Sequence changes in a nanobody modelled against a PqqD family protein from Parvimonas

The target was a PqqD family protein from Parvimonas, possibly one domain of it, and the binder was a nanobody of 125 residues. No design described here was made or tested: the structures and the outcomes alike were computed, and every statement about binding is a prediction.

Target sequence: MNDIAFIKPQSFLSWQILEDRVIIKNEKDQSYFEFKDTGFEIIRMILCEEVNIRLIVDRISKIYNVDFNVLLSDVEEFLSNLIKDKLVYI

Starting design: DVQLVESGGGLVQPGGSLRLSCAASGRTFSDYTMGWFRQAPGKAREFVVAIFPNGAKGDAVSLEGRFTISRDNAKNTVYLQINSLRPEDTAVYYCASSNNGFFPLFNPDGGTIYWGQGTLVTVSS

Predicted structure:
């Protein structure tokens, strides 16, 4: 995955950022998605900031001591699923 | 048909140590990420430590390395060693398992998290 490209939300989404989660609605098909915990942190960065994979991994690594390759792999998998669900693009 | 059962909680003094166990039944979890979370009264559940199938480990930075996870695949059991106990470590401790990577990055890909019932640790003098 290109680690310097910015990750952007799709234009047809609406969302509500709560204290411990974010809820995303696809306005094209009325489906809903809910993200908590570290998924919430990553989604919040994408929705509220201009971020790439490098910045996401850097920020998550400040919260958790975990092997870099494990963290990178999990972040890439999470982002790939967001793309499959039509929530973000690169 | 899958159960995770925590044990070993109790009352301990500040500065002490405690070892929690989590026995899995109904399924072998050698290929699963196993971990521990905790929930203090009135607070959200928080990540403590995890151990991956490849033996790699992760923990929360804020816990300052006082929490160590280990795994015995032959007994289908994970352990949590808690050292230098502090009153703020008082919480219900939950064992968890997932076939989906690092626990905090759940879940658009459909992985399932199995949770134990919890065991209470109280740190008080």
């Amino acid at each position: 995955m290109n680690d310097i490209a910015f990750i952007k939300p799709q234009s047809f989404l609406s969302w509500q950022i709560l204290e411990d989660r974010v809820i995303i609605k696809n306005e094209k098909d009325q489906s809903y998605f809910e993200f908590k915990d570290t998924g919430f942190e990553i989604i919040r960065m994408i929705l509220c900031e201009e971020v790439n994979i490098r910045l996401i991994v850097d920020r998550i690594s400040k919260i958790y001591n975990v092997d870099f390759n494990v963290l990178l792999s999990d972040v890439e998998e999470f982002l790939s699923n967001l793309i499959k669900d039509k929530l973000v693009y690169i | 048909d899958v159960q995770l059962v925590e044990s070993g909680g109790g009352l301990v003094q500040p500065g002490g140590s405690l070892r929690l166990s989590c026995a899995a039944s109904g399924r072998t979890f050698s290929d699963y990420t196993m971990g521990w979370f905790r929930q203090a009264p009135g607070k959200a559940r928080e990540f403590v430590v995890a151990i991956f199938p490849n033996g790699a480990k992760g923990d929360a930075v804020s816990l300052e390395g006082r929490f160590t996870i280990s795994r015995d695949n032959a007994k289908n059991t994970v352990y949590l060693q808690i050292n230098s106990l502090r009153p703020e470590d008082t919480a219900v401790y939950y064992c968890a398992s997932s076939n989906n990577g690092f626990f905090p990055l759940f879940n658009p890909d459909g992985g399932t998290i199995y949770w134990g019932q919890g065991t209470l640790v109280t740190v008080s003098s």

The site considered on the target combined several kinds of surface. Its helices supplied nonpolar side chains (I42, I60, V70, L71, V75, F78) beside the acidic D74 and E77 and the polar T38 and N81. A strand contributed Y32, F33, E34 and F35, and loops added K36, D37, Y64, N65 and V66. The binder residues changed below lay in its second and third binding loops, CDR2 and CDR3. The starting design could not be placed on the target with confidence, so its individual contacts could not be read. It served as the first current lead.

1. The first design carried G58D/D59V in CDR2 and P104R/L105D in CDR3. The predicted outcome of G58D/D59V/P104R/L105D was a loss of binding to the target. The mutations added a negative charge at 58, removed one at 59, and put charged side chains where proline and leucine had been. Neither the old nor the new residues had a dependable placement, so the contacts did not explain the result, and the four effects could not be separated. The starting design remained the current lead.

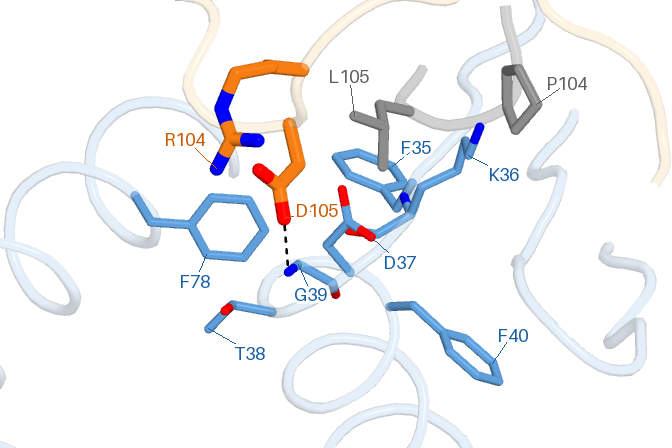
P104R and L105D in close-up, with the old binder laid onto the new pose: old side chains gray, new ones orange, and target residues, including K36, D37 and F78, blue. Only one of the repeated predictions is pictured each time, with dashes for its possible hydrogen bonds; the description keeps to bonds found in a majority of the models.

2. The next design changed one CDR3 residue of the starting design, N107T. The N107T variant's engagement with the target likely remained steady. Asparagine and threonine are both polar and uncharged, although threonine carries a methyl group in place of the amide. That modest difference may be why little changed, but no contact could be assigned confidently to either residue. The current lead was unchanged.

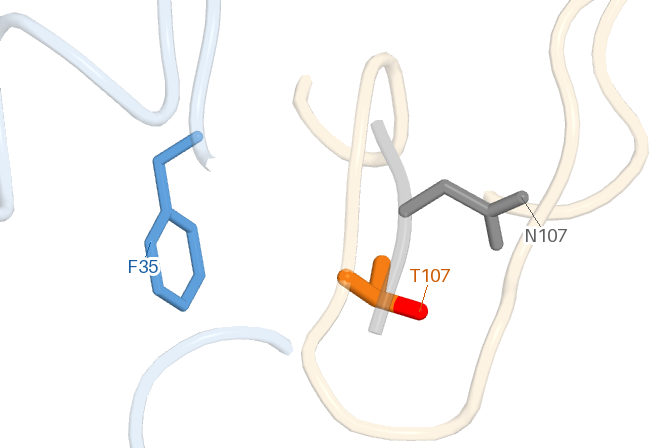
N107T in close-up, with the target's F35.

3. Two neighbouring CDR3 residues were then replaced together, F103L/P104F. The F103L/P104F variant was predicted to bind as strongly as the current lead. One mutation exchanged an aromatic side chain for a smaller aliphatic one, while the other put an aromatic ring in place of proline. Opposing effects could have cancelled, but neither version was placed reliably enough to show it. The starting design was kept.

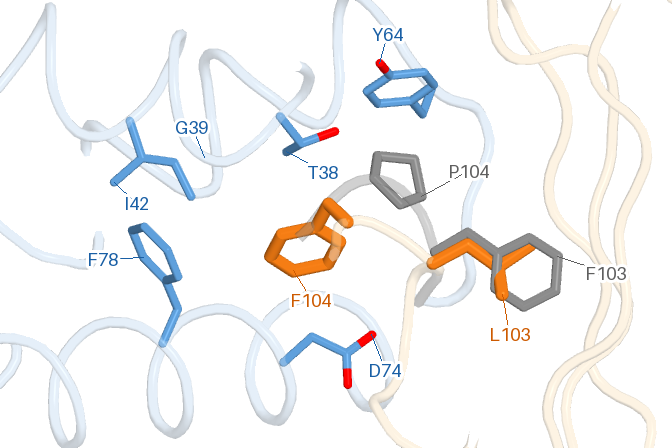
P104F and F103L in close-up, with target residues including T38, I42, Y64, D74 and F78.

4. The following design tested F102N alone, in the middle of CDR3. The predicted outcome of F102N was a loss of binding to the target. A large aromatic side chain gave way to a smaller polar one, and the lost nonpolar surface may have cost more than the amide returned. No confident contact was available before or after the change to confirm this. The starting design stayed the current lead.

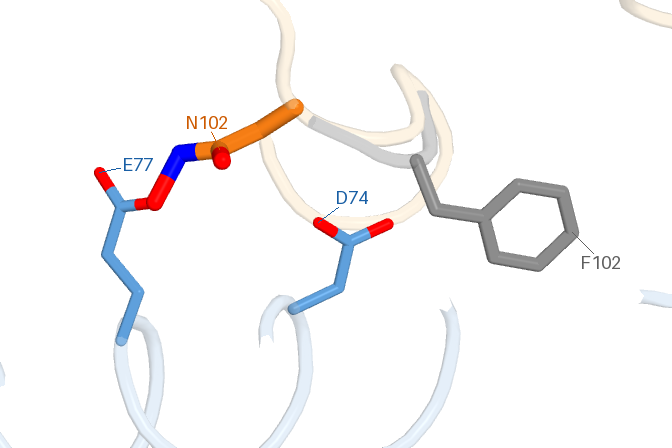
F102N in close-up, with the old binder laid onto the new pose and the target's D74 and E77 drawn.

5. The same position was next cut back to a methyl group by F102A. The F102A variant's engagement with the target likely faded. Alanine removed the ring without adding any polar group, so the loss was again consistent with a cost for giving up the bulk of phenylalanine in this background. The uncertain placement left that as an inference only. F102 was retained in the current lead.

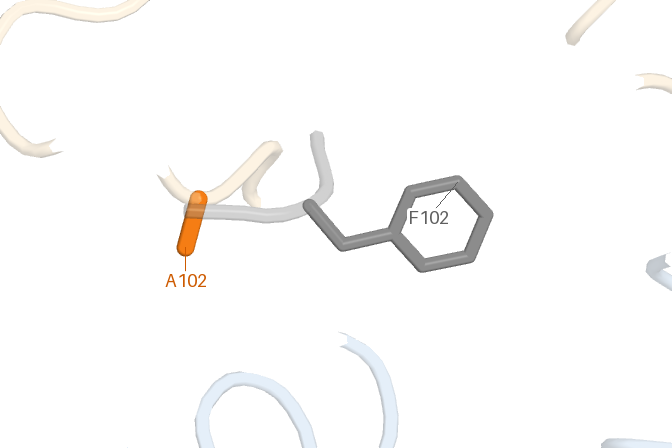
F102A in close-up, with the old binder laid onto the new pose and no target residue near enough to be drawn.

6. Two CDR3 phenylalanines were then enlarged together, F102W/F106W. The F102W/F106W variant was predicted to bind less strongly than the current lead. Both positions stayed aromatic, so aromatic character alone was evidently not sufficient; the extra bulk may have fitted poorly. The pair was not separated, and no reliable contact showed which tryptophan mattered. The starting design was kept.

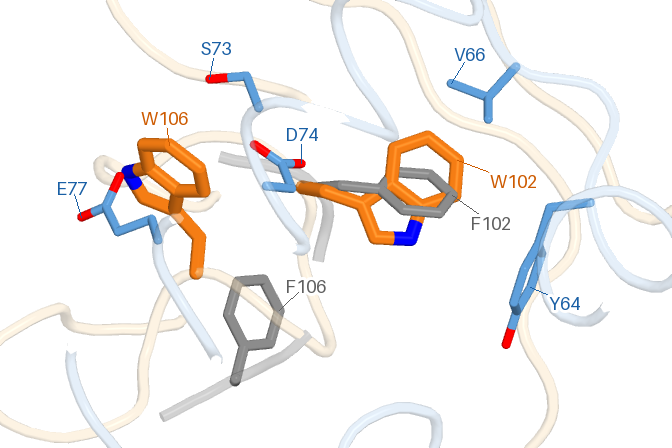
F102W and F106W in close-up, with the target's Y64, V66, S73, D74 and E77.

7. A design spanning both loops combined D59Y in CDR2 with F102I in CDR3. The predicted outcome of D59Y/F102I was a loss of binding to the target. The first mutation replaced a negative charge with a large aromatic phenol, and the second replaced an aromatic ring with a branched aliphatic chain. Either could have been responsible, and without a trustworthy pose the contacts offered no explanation. Neither mutation was carried forward.

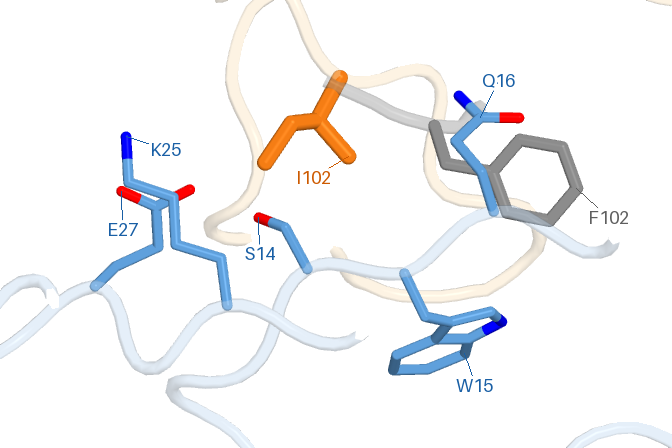
F102I in close-up, with the old binder laid onto the new pose and target residues S14, W15, Q16, K25 and E27 drawn.

8. The next design joined F102Y to D109F, nearer the end of CDR3. The F102Y/D109F variant's engagement with the target likely faded. F102Y kept the ring and added a hydroxyl, whereas D109F was the more drastic change, exchanging a small acid for a large nonpolar ring. The loss could not be assigned to either, since neither residue had a confident position. The starting design remained the current lead.

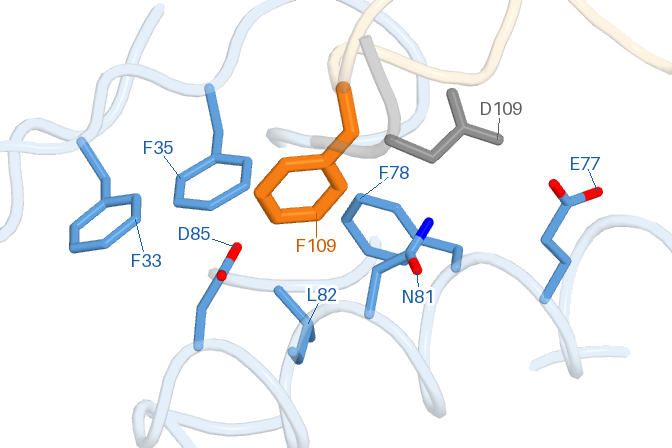
D109F in close-up, with target residues including F33, F35, E77, F78 and N81.

9. Four mutations were then combined, D59H in CDR2 with F102L/L105I/D109L in CDR3. The D59H/F102L/L105I/D109L variant was predicted to bind less strongly than the current lead. Two acidic side chains were lost, an aromatic one became aliphatic, and leucine was exchanged for its isomer. The contacts were too uncertain to account for the loss or to divide it among the four. None was carried forward.

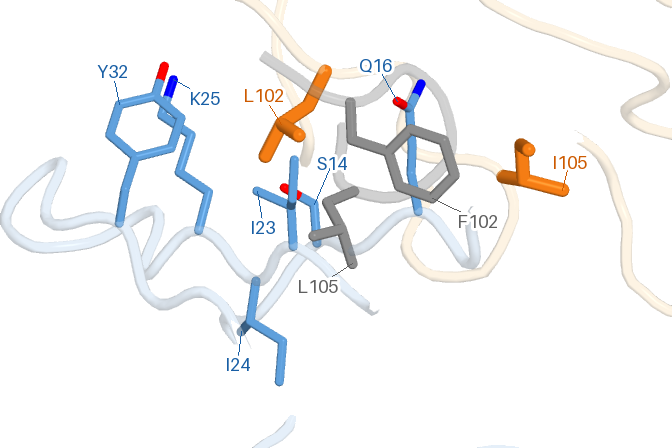
F102L and L105I in close-up, with the old binder laid onto the new pose and target residues including S14, I23, I24 and Y32.

10. A single mutation near the start of CDR3, N100G, followed. The predicted outcome of N100G was no real change in binding to the target. Glycine removed the whole polar side chain, and in the new model residue 100 held no lasting contact with the target. The asparagine may therefore have contributed little, although its own placement had been uncertain. The starting design was kept.

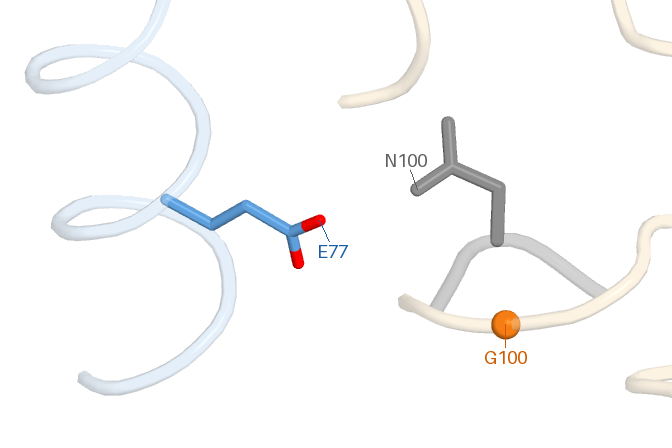
N100G in close-up, with the target's E77.

11. The next design combined G58I in CDR2 with N100S/F102N/P104F in CDR3. The G58I/N100S/F102N/P104F variant's engagement with the target likely intensified. I58 now lay against the target's Y64 and V66, where glycine had offered no side chain. In CDR3, S100 grazed E77, N102 lightly met D74 and E77, and F104 brushed T38. Nonpolar contact by I58 may have helped, but the gain belonged to the four mutations together. F102N had lost on its own in the starting design, so its effect may depend on its surroundings. All four mutations entered the new current lead.

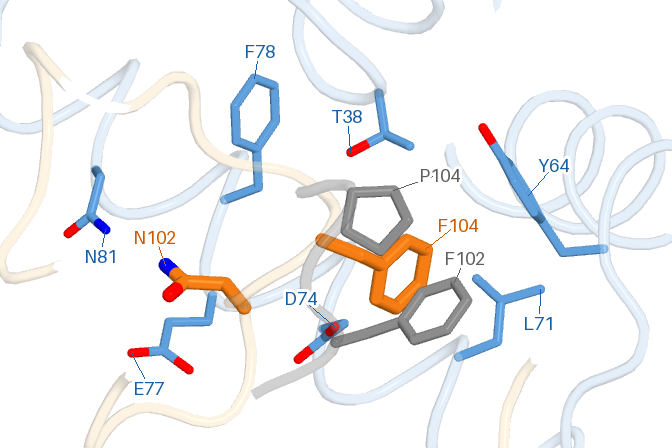
P104F and F102N in close-up, with target residues including T38, Y64, L71, D74, E77 and F78.

12. N107T was tried again, this time in the new lead. The N107T variant was predicted to bind more strongly than the current lead. The contacts did not explain this: N107 had rested against the target's F35, while T107 made no lasting contact of its own. The same mutation had made no real difference in the starting design, so its value appeared to depend on the rest of the binder. T107 was carried forward.

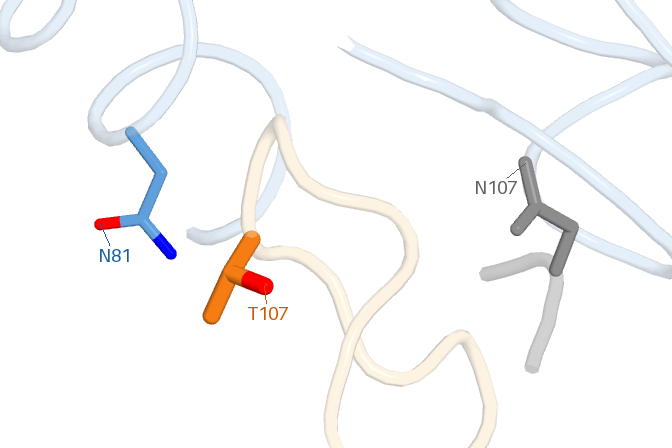
N107T in close-up, with the old binder laid onto the new pose and the target's N81 drawn.

13. The acid at position 109 was then removed by D109A. The predicted outcome of D109A was no real change in binding to the target. D109 had come only lightly against the target's E34, another acid, whereas A109 settled against F33. The small nonpolar contact may have made up for whatever the aspartate supplied. The current lead kept D109.

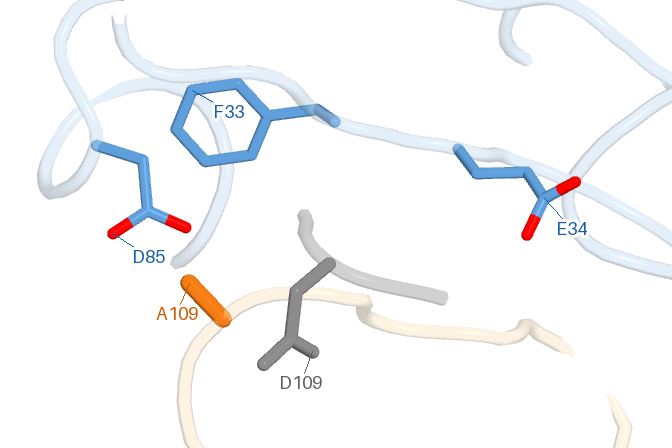
D109A in close-up, with the target's F33, E34 and D85.

14. In CDR2, I58K replaced a branched nonpolar side chain with a long, positively charged one. The I58K variant's engagement with the target likely faded severely. I58 had lain against Y64 and V66 of the target, but the lysine design could no longer be placed with confidence. A charged group was probably a poor substitute for isoleucine beside the nonpolar V66 and the ring of Y64. I58 stayed in the current lead.

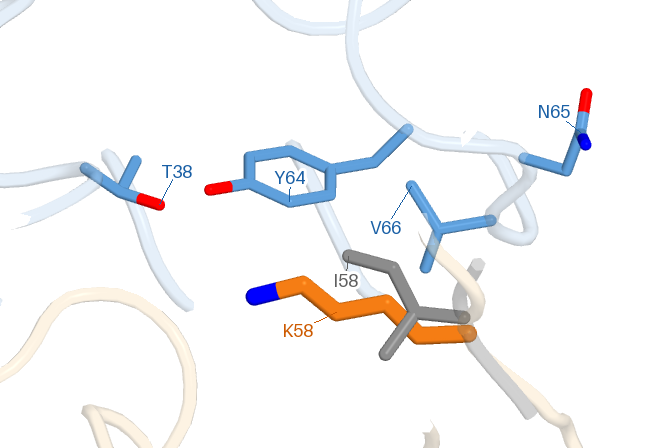
I58K in close-up, with the target's T38, Y64, N65 and V66.

15. Another CDR2 mutation, F52Y, added a hydroxyl to an aromatic ring. The F52Y variant was predicted to bind more strongly than the current lead. F52 had rested against the target's V70; Y52 kept that contact, reached D74 as well and formed a hydrogen bond with it. N102 of the binder also gained a hydrogen bond to D74. The likely benefit was added polar contact with an acid at no cost to the aromatic one. Y52 was carried forward.

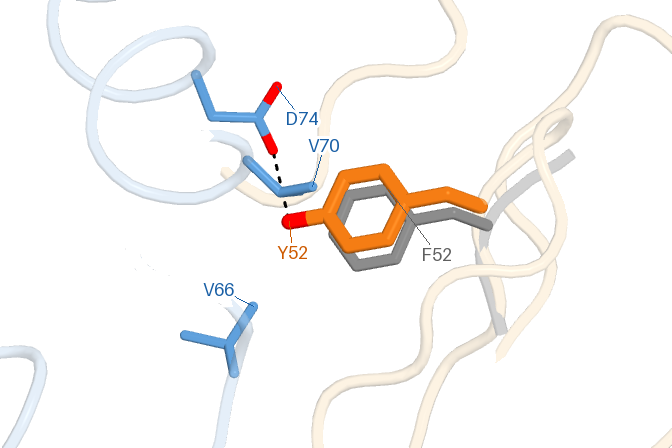
F52Y in close-up, with the target's V66, V70 and D74.

16. In CDR3, L105Y exchanged an aliphatic side chain for a larger, aromatic one with a hydroxyl. The predicted outcome of L105Y was no real change in binding to the target. L105 had touched the target's F78; Y105 kept that contact and added both contact and a hydrogen bond with N81. Meanwhile, the binder's N102 lost its contact with E77, which may have offset the gain. The current lead kept L105.

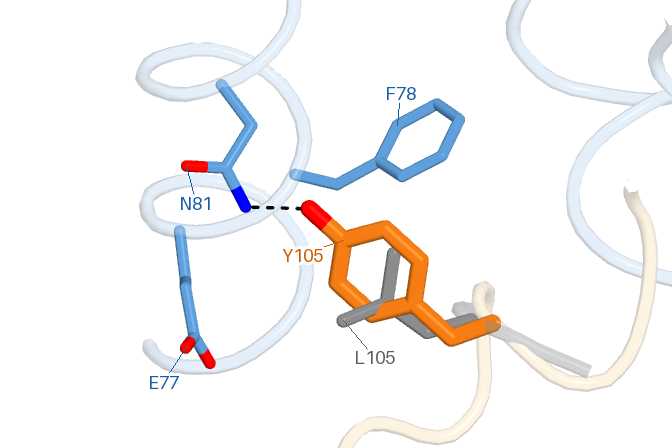
L105Y in close-up, with the target's E77, F78 and N81.

17. Two further CDR3 residues were changed together, N99R/P108S. The N99R/P108S variant's engagement with the target likely intensified. R99, like N99 before it, made no lasting contact with the target. S108 came to rest against F35, which P108 had not done, and the binder's T107 gained a hydrogen bond to D37, while N102 lost one to D74. The new contacts around 107 and 108 may have outweighed that loss, but the two mutations were not tested apart. Both entered the current lead.

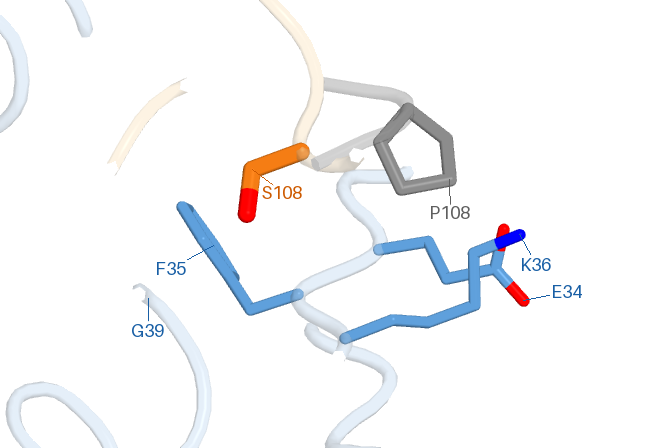
P108S in close-up, with the target's E34, F35, K36 and G39.

18. Near the end of CDR3, T112Y replaced a small polar side chain with a large aromatic one. The T112Y variant was predicted to bind less strongly than the current lead. Neither T112 nor Y112 held a lasting contact with the target, but elsewhere T107 lost its hydrogen bond to D37 and S108 its contact with F35. The larger side chain may have disturbed the loop indirectly. T112 was retained.

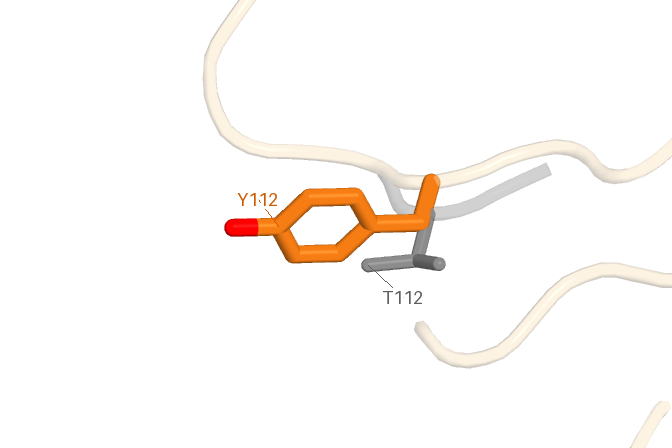
T112Y in close-up, with no target residue near enough to be drawn.

19. The next design carried G101P, which put a rigid proline in place of flexible glycine in CDR3. The predicted outcome of G101P was no real change in binding to the target. Both residues only skimmed the target's D74. Elsewhere, F47 of the binder lost its contact with T38 and S108 its contact with F35, and D109 came near the similarly charged E34. These shifts looked unfavourable, yet the overall prediction barely moved, and the contacts did not explain why. G101 was kept.

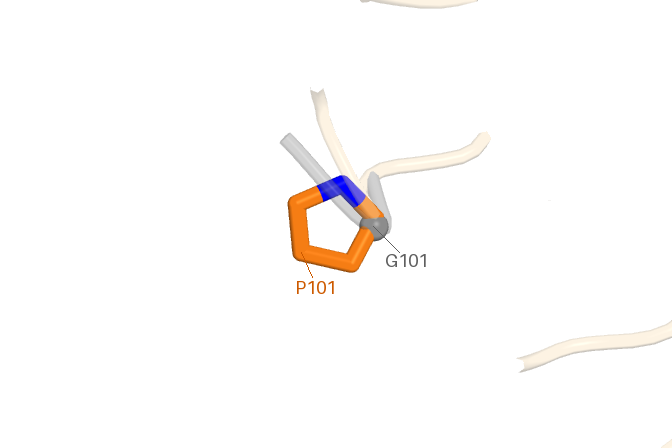
G101P in close-up, with no target residue near enough to be drawn.

The best design overall was therefore the one reached with N99R/P108S. It also carried F52Y, G58I, N100S, F102N, P104F and N107T, and it was predicted to bind far more strongly than the starting design. Its modelled interface deserved only moderate confidence.

Final design: DVQLVESGGGLVQPGGSLRLSCAASGRTFSDYTMGWFRQAPGKAREFVVAIYPNGAKIDAVSLEGRFTISRDNAKNTVYLQINSLRPEDTAVYYCASSRSGNFFLFTSDGGTIYWGQGTLVTVSS

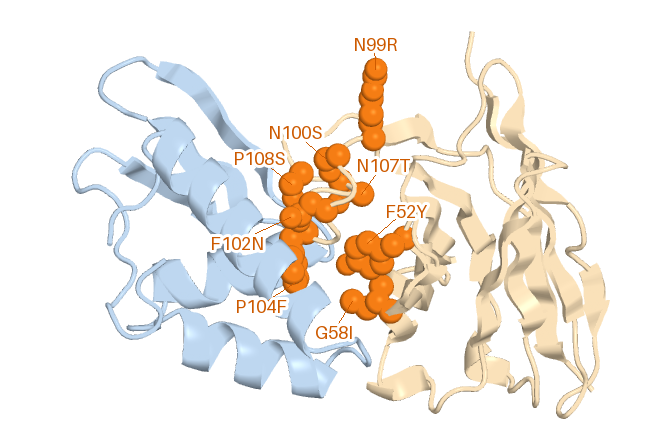
The whole final complex, with the target in pale blue, the binder in pale orange, and the side chains that differ from the start as orange spheres.

In this model, the target wanted a nonpolar centre with polar contacts around it. F104 of the binder occupied the centre, touching T38, I42, I60, L71, D74, V75 and F78 of the target, with L105 beside it against F78. The predictions favoured an aromatic residue at 104, though P104F was never tested alone. At 105, leucine and tyrosine appeared interchangeable, while aspartate and isoleucine occurred only in losing combinations.

Position 58 gave the clearest lesson. A nonpolar side chain suited Y64 and V66, and lysine there was strongly disfavoured. At 52, an aromatic ring with a hydroxyl served both V70 and D74. D59, which hydrogen-bonded to N65, was best kept as a precaution, since its replacements appeared only in losing combinations.

Position 102 depended on context. In the final model, N102 hydrogen-bonded to E77 and to the backbone of D74, yet F102N alone had weakened the predicted binding of the starting design. Small polar residues were favoured at 107 and 108, where T107 met K36 and D37 and S108 met F35, although the benefit of S108 was never separated from that of R99. At 109, aspartate and alanine were predicted to be equivalent, while large nonpolar replacements appeared only in losing combinations.

Unchanged framework residues also took part: R45 formed a salt bridge with D37, and F47 lay against T38 and Y64. Overall, the predictions favoured keeping charge away from the surface beneath position 58, avoiding a bulky aromatic residue at 112, and retesting CDR3 mutations whenever the surrounding sequence changes.